Side-chain edits in a minibinder against BssR

The target was the biofilm formation regulator BssR from Enterobacteriaceae: MTDSKLKRQMMRRLINARIDLDAYLQLRKAKGYMSVGDNDHLRTNLLELCCELRGNVVPLTRCSSRKELEMMRQAGEAIASAAVCLMTGRYDCPSYIAVNVETLERCLTALTNSIRKLDAESPMTHA

The starting design was an 86-residue minibinder: HLEEELNGVLEDSKTPEQMVASFKKILERLMEENKGKKDGNEILTAIWKELDVIYDTSKSPEEAMARLQKFVSEIIIVILLLMPMN

This is the structural model for those sequences.
Amino acid sequence: MTDSKLKRQMMRRLINARIDLDAYLQLRKAKGYMSVGDNDHLRTNLLELCCELRGNVVPLTRCSSRKELEMMRQAGEAIASAAVCLMTGRYDCPSYIAVNVETLERCLTALTNSIRKLDAESPMTHA
Amino acid sequence: HLEEELNGVLEDSKTPEQMVASFKKILERLMEENKGKKDGNEILTAIWKELDVIYDTSKSPEEAMARLQKFVSEIIIVILLLMPMN
Repeated sequence: MTDSKLKRQMMRRLINARIDLDAYLQLRKAKGYMSVGDNDHLRTNLLELCCELRGNVVPLTRCSSRKELEMMRQAGEAIASAAVCLMTGRYDCPSYIAVNVETLERCLTALTNSIRKLDAESPMTHA
Repeated sequence: HLEEELNGVLEDSKTPEQMVASFKKILERLMEENKGKKDGNEILTAIWKELDVIYDTSKSPEEAMARLQKFVSEIIIVILLLMPMN
């Protein structure tokens, strides 16, 4: 995979994670609850992205500026923090789980900011 | 070495009590190494509390171990993402 393709792939993964996290929060706010299945789905996806970020550190370091690497690091921290939040929720009943919404909102904001800054460094990358 | 140490907790612990105690020792060291890094220690504290919740809310040692194994196997990925930058 070329260096520019790797960065575009990782940016797409970050953007998709932001969309999924935002959708989770919107659904939670609209319904007032969250199913264990929906929570597990997002948790699993964010953990997979954590694996991908960790597995690509070396090639990304070779093809990215210091600013890009710092923004990717900040995005990774937001994703990891969101994953922990999804893993540490409290069950309302066997079918429903409650997570710390305030913490997830902070993670979404941090992820959104990191993506916006990454897009500013590489204008061809979709925000 | 951290990754081997964490996988060792997962593979070598024979009881829920042993897994919680072994993992907490690693967490204590990481918290001390990251003293002054607010966001990192908040994540490590959340992990610490969840270990207690799993242990305290499980109805049998078998349930506790299954839940701990799942949690620890997933959280290792998070720790390794956050800690290599130190």

The site was a mostly helical surface of BssR, where nonpolar residues such as Leu47, Leu53, Ala80, Val84 and Met87 lay alongside the charged Arg43, Arg54, Glu77 and Arg90. The binder met it mainly through helices 3 and 4. All structures and binding outcomes here are computed, so they are plausible estimates rather than measurements. Each step edited the incumbent, the best design up to that point, and edits always refer to binder residues.

1. The Lys37Arg/Glu74Gln/Ile77Asn variant was predicted to be far less able to bind than the start, and was dropped. On binder helix 4, Gln74 still touched target Leu47 but lost the salt bridge to Arg43. Binder Asn77 gained a hydrogen bond to target Arg54, yet put a polar amide against Cys50 and Cys51. Either change could have been costly, whereas binder loop position 37 had no steady contact before or after.

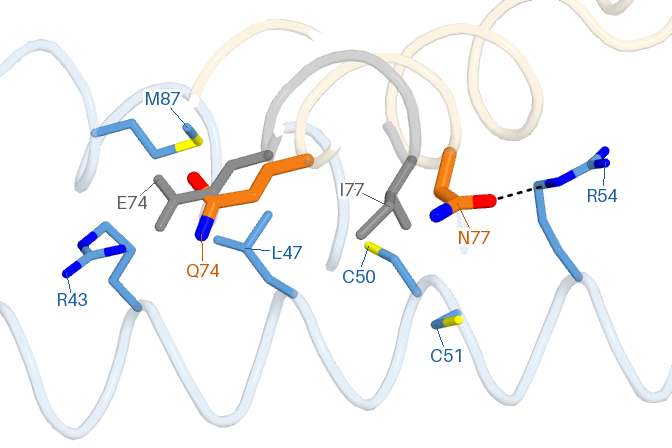
Ile77Asn and Glu74Gln, with old side chains gray and new ones orange, near target Arg43, Cys50, Cys51 and Arg54 in blue. Only one of the repeated predictions is pictured each time, with dashes for its possible hydrogen bonds; a bond that most other predictions lack is treated as absent in the text.

2. Against the incumbent, Ile43Tyr/Leu81Met/Met85Ile tied on predicted binding, so the start was retained. Binder Met81 kept the leucine's contacts with target Cys50, Leu53, Arg54 and Gly76 and added Ala80, suggesting that another flexible hydrophobic chain could fit there. On binder helix 3, Tyr43 held target Val84 but lost Ser81, while binder Ile85 gave up a marginal contact with target Arg73.

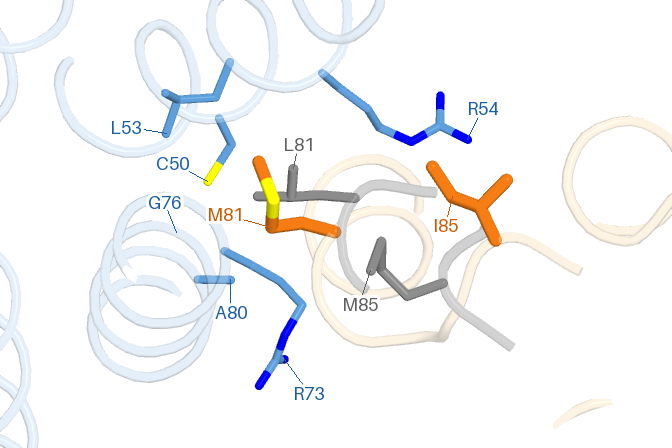
Leu81Met and Met85Ile beside target Cys50, Leu53, Arg73 and Ala80.

3. Once Val53Asn/Glu74Gln/Leu81Phe was made, the modelled interaction was undermined, and the edits were discarded. Binder Phe81 reached target Ala80 but left Arg54, and binder Asn53 lost the valine's contact with target Arg90. The salt bridges from binder positions 74 and 50 to target Arg43 and Arg90 also disappeared, making weaker charge pairing a plausible cause.

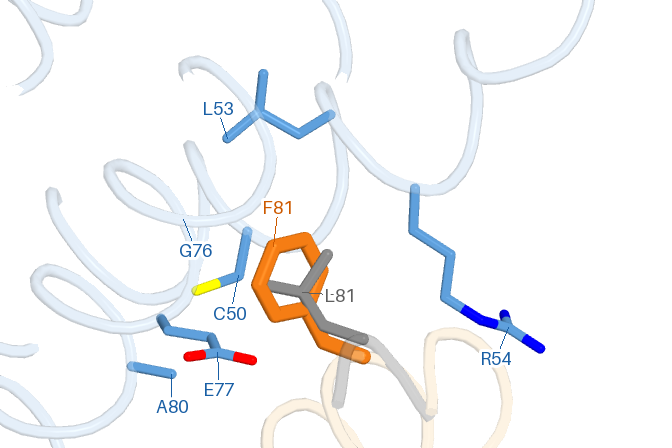
Leu81Phe among target Cys50, Leu53, Gly76 and Ala80.

4. There was reason to expect that Glu74Val/Leu82Tyr made binding much weaker, and the incumbent stood. The variant could not be placed reliably on the target, so its contacts were unknown. Valine could not have kept the salt bridge to target Arg43, and tyrosine may have been too bulky where binder Leu82 had rested against target Glu77 and Ala80.

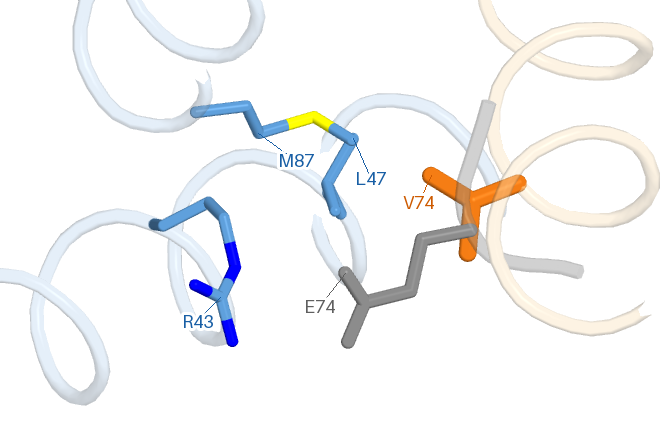
Glu74Val with target Arg43, Leu47 and Met87.

5. The Leu81Phe/Pro84Ala variant was predicted to be far better able to bind, and became the incumbent. Binder Phe81 kept the leucine's partners and added target Ala80. Binder Ala84 only grazed target Arg54 and Val57, where proline had made no lasting contact, and binder Met85 now reached target Met72. Proline lacks the backbone hydrogen used in helical bonding, so alanine may have steadied the end of helix 4, although this step did not separate the edits.

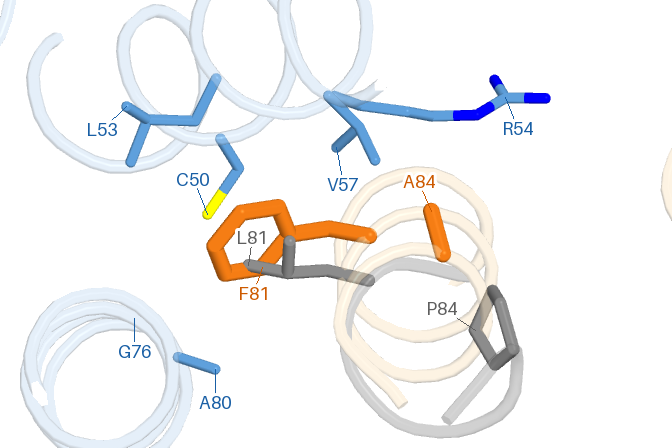
Leu81Phe and Pro84Ala near target Leu53, Arg54, Val57 and Ala80.

6. Against the new incumbent, Ile47Phe/Leu80Asp/Phe81Ile lost heavily on predicted binding. Binder Asp80 turned a packing contact with target Arg54 into a salt bridge, and binder Phe47 stayed on target Val84. Binder Ile81, however, lost target Leu53 and Gly76, perhaps because a chain branched close to the backbone fitted poorly. A new salt bridge was no guarantee of improvement.

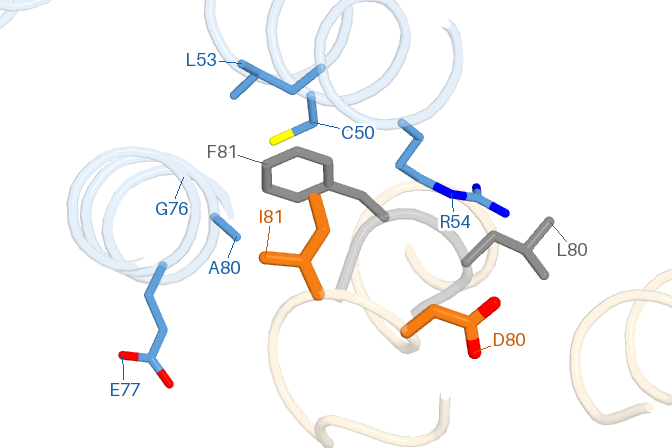
Phe81Ile and Leu80Asp beside target Cys50, Leu53, Arg54 and Gly76.

7. With Ile47Leu/Leu80Tyr in place, the computed interaction was weakened, and neither edit was kept. The edited positions retained their respective target partners, Val84 and Arg54. Nearby, binder Ile75 lost target Met87, binder Phe81 lost target Arg54, and binder Val78 shifted from target Ala80 to Val84. The altered shapes may have disturbed the surrounding fit.

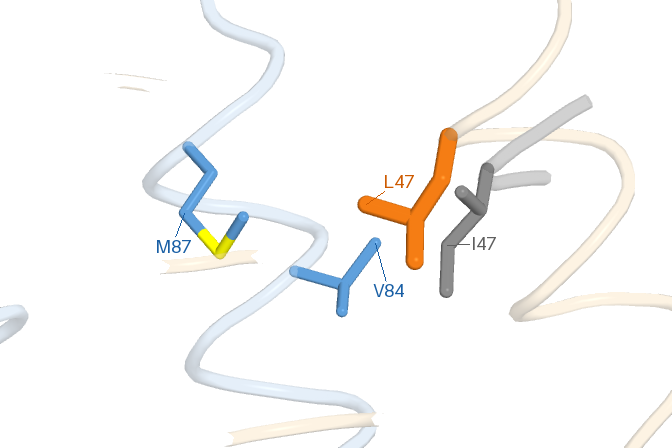
Ile47Leu next to target Val84 and Met87.

8. Glu50Arg/Met85Trp was expected to make binding neither stronger nor weaker, and was not adopted. Binder Trp85 kept target Met72 and Arg73, spread onto Leu53, Val57, Leu60 and Leu69, and hydrogen-bonded to the backbone of Leu53. Binder Arg50 still touched target Thr88 but lost the salt bridge to Arg90. A gain and a loss may have cancelled, or neither mattered much.

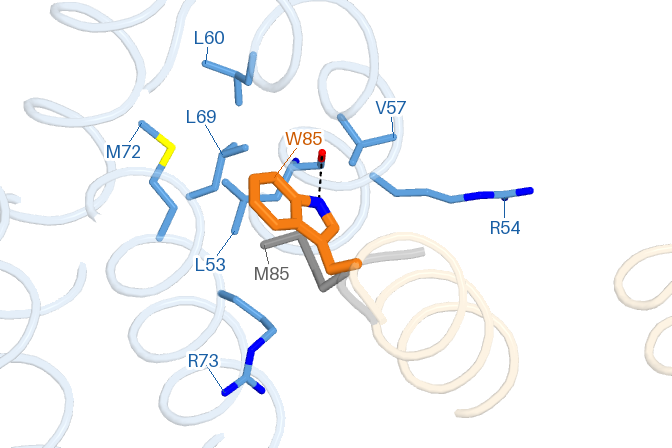
Met85Trp among target Leu53, Val57, Leu60, Leu69, Met72 and Arg73.

9. The Asp39Tyr/Glu50Thr/Phe81Tyr variant was predicted to be less able to bind, and was set aside. Binder Tyr39 removed a negative charge near target Glu77 and hydrogen-bonded to target Glu70 and Gln74. However, binder Thr50 lost the salt bridge to target Arg90, and binder Tyr81 lost target Ala80. The hydroxyl at position 81 may have been ill suited to its largely nonpolar surroundings.

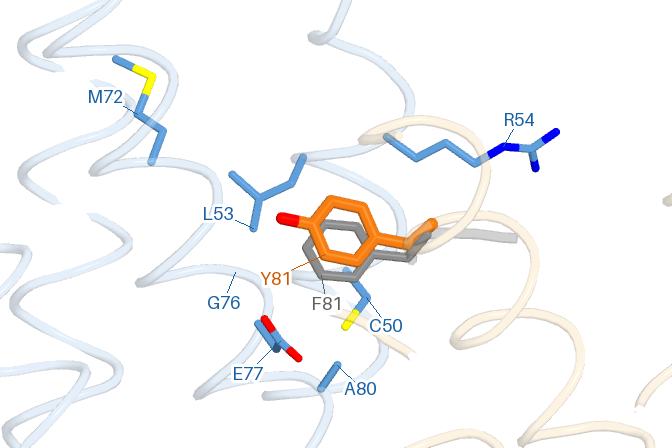
Phe81Tyr near target Cys50, Leu53, Gly76 and Ala80.

10. Compared with the incumbent, Lys70Ala/Phe81Leu came out about level on predicted binding and was not carried forward. Binder Ala70 removed a positive charge near target Arg43, while binder Leu81 kept target Cys50, Leu53 and Arg54 but lost Gly76 and Ala80. Unless these effects offset each other, the ring was dispensable, which pointed to Pro84Ala as the likelier source of the gain in step 5.

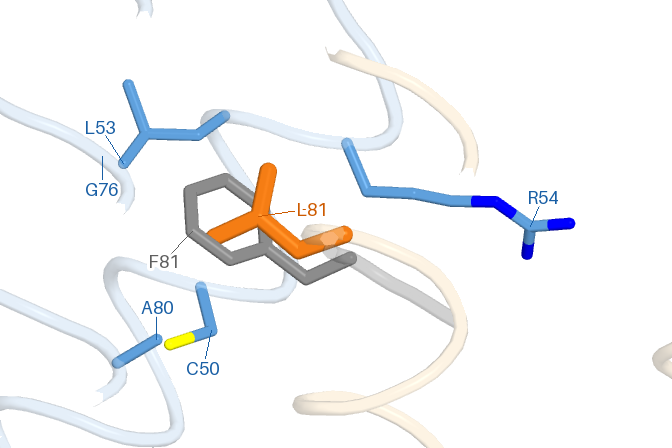
Phe81Leu with target Cys50, Leu53, Arg54, Gly76 and Ala80.

11. Once Ile77Met/Phe81Tyr/Ala84Leu was introduced, the modelled interaction was severely undermined. Binder Met77 exchanged target Leu47 for Arg54, and binder Tyr81 again lost target Ala80. Binder Leu84 made fuller contact with target Arg54 and Val57, but binder Met85 lost target Met72. Added bulk may have shifted the end of helix 4, though no single edit could be blamed.

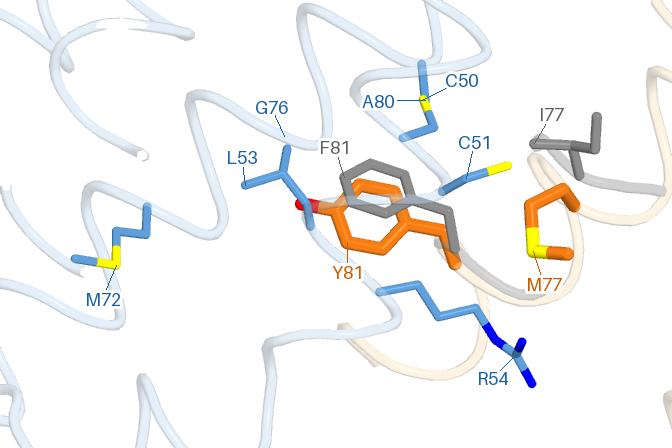
Phe81Tyr and Ile77Met beside target Cys50, Cys51, Arg54 and Ala80.

12. There were grounds to expect far weaker binding from Val78Trp/Phe81Val, and the incumbent remained. No dependable bound arrangement emerged, leaving only the old contacts to reason from. Binder Val78 had sat against target Ala80, where tryptophan probably lacked room. Valine at binder position 81 may also have been too short to reach target Leu53 and Gly76.

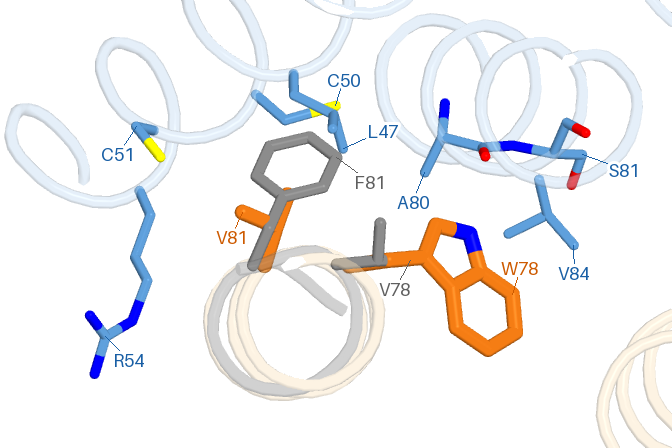
Phe81Val and Val78Trp with target Cys50, Arg54, Ala80 and Val84.

13. The Ile47His/Leu80Phe/Ala84Arg variant was predicted to be much less able to bind, and was rejected. Binder His47 kept target Val84, and binder Phe80 kept target Arg54. Binder Arg84 pressed against target Arg54 and Val57, while binder Met85 again lost target Met72. A polar ring against valine and a bulky positive charge beside arginine were both plausible liabilities.

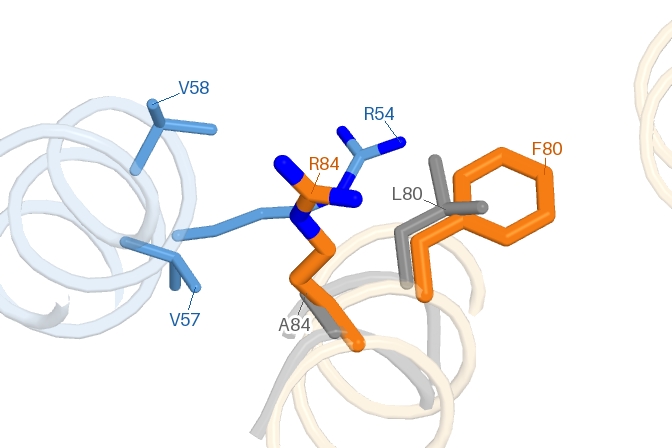
Ala84Arg and Leu80Phe near target Arg54, Val57 and Val58.

14. Against the incumbent, Ala46Met/Phe71Ser/Met85Ala lost on computed binding. On binder helix 3, Met46 reached target Val84 and Cys85, where alanine had only brushed Val84. On helix 4, Ser71 lost the ring's contact with target Met87, and binder Ala85 lost target Met72 and scarcely reached Arg73. The hydrophobic packing removed probably outweighed what was added.

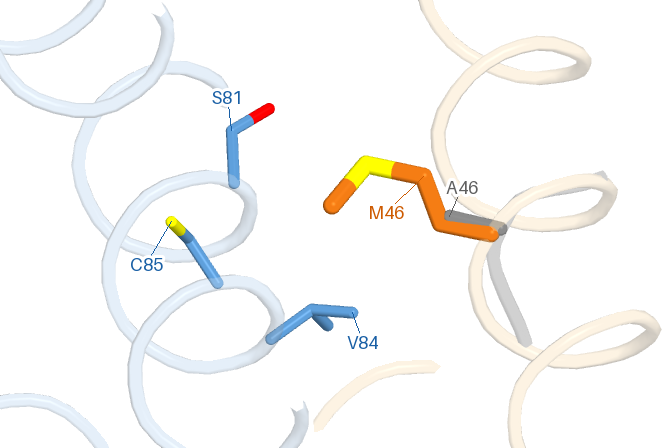
Ala46Met beside target Ser81, Val84 and Cys85.

15. After Asp39Thr/Gly40Val/Phe81Leu was made, the predicted interaction was strengthened, and this variant became the incumbent. On binder helix 3, neutral Thr39 lay against target Glu77 in place of a like charge, and binder Asn86 gained a hydrogen bond to that glutamate. Binder Val40, like the glycine, hardly touched it, while binder Leu81 gave up target Gly76 and Ala80. Relief of repulsion was a reasonable explanation, although it was not isolated, and removing the same charge had not been enough in step 9.

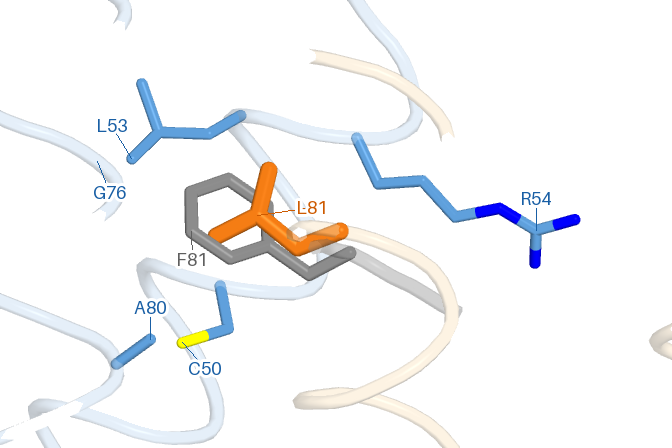
Phe81Leu among target Cys50, Leu53, Arg54, Gly76 and Ala80.

16. There was reason to expect that Glu74Tyr/Ile77Trp/Met85Trp made binding weaker than the new incumbent's. Binder Tyr74 touched target Leu47 and Met87 but lost the salt bridge to Arg43. Binder Trp77 traded target Cys50 for Arg54, which lost its salt bridge to binder Glu3. Binder Trp85 gained target Val57 and a hydrogen bond to Thr61, apparently too little to repay the lost charge pairs.

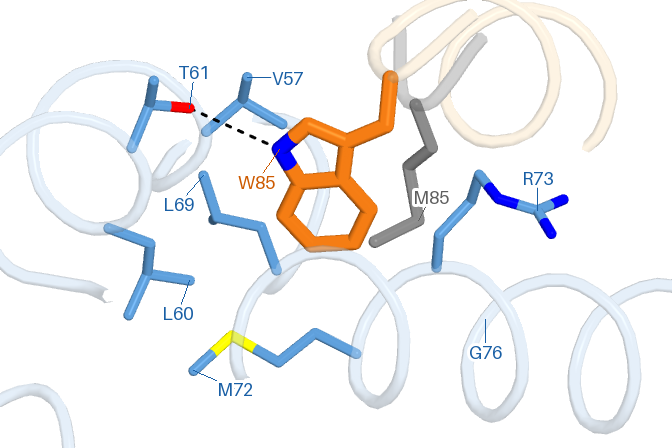
Met85Trp near target Val57, Thr61, Met72 and Arg73.

17. The Ile75Ala/Met85Arg variant was predicted to be about as able to bind as the incumbent, which stayed in place. Binder Ala75 kept only a faint contact with target Met87. Binder Arg85 held target Arg73 and exchanged Met72 and Gly76 for Val57. Both positions seemed tolerant, though new packing elsewhere, including binder Val78 against target Val84, may have compensated.

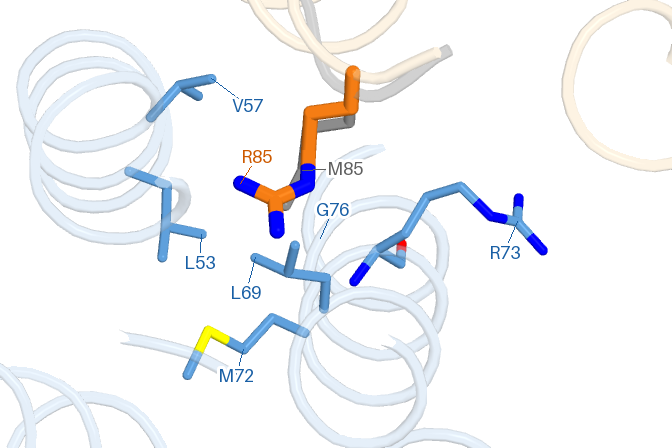
Met85Arg beside target Val57, Met72, Arg73 and Gly76.

The best design overall came from step 15. It differed from the start by Asp39Thr/Gly40Val/Pro84Ala, had a confidently modelled interface, and was predicted to bind far better: HLEEELNGVLEDSKTPEQMVASFKKILERLMEENKGKKTVNEILTAIWKELDVIYDTSKSPEEAMARLQKFVSEIIIVILLLMAMN

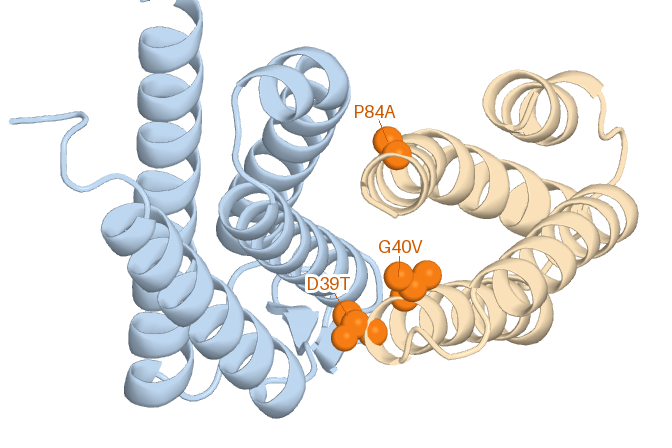
The final complex, with the target pale blue, the binder pale orange and the side chains that differ from the start as orange spheres.

The predictions favored a binder that laid a hydrophobic helix 4 along BssR, with Glu74 paired to target Arg43. Binder Phe71 covered target Met87, binder Ile77 met target Cys50 and Cys51, and binder Val78 and Leu82 flanked target Ala80. Binder Ile47 and Leu80 rested on target Val84 and Arg54, respectively. Every variant that replaced one of these binder residues fared worse, though always with other edits present. Binder position 81 accepted leucine, methionine or phenylalanine, while positions 75 and 85 appeared more forgiving.

The predictions also favored a small, helix-forming alanine at binder position 84, and neutral Thr39, together with Val40, facing target Glu77. They argued against proline or bulky side chains at binder position 84, large rings at 78 or 82, and tyrosine, isoleucine or valine at 81. Overall, they rewarded a regular helix, compatible charges and a close fit more than added bulk.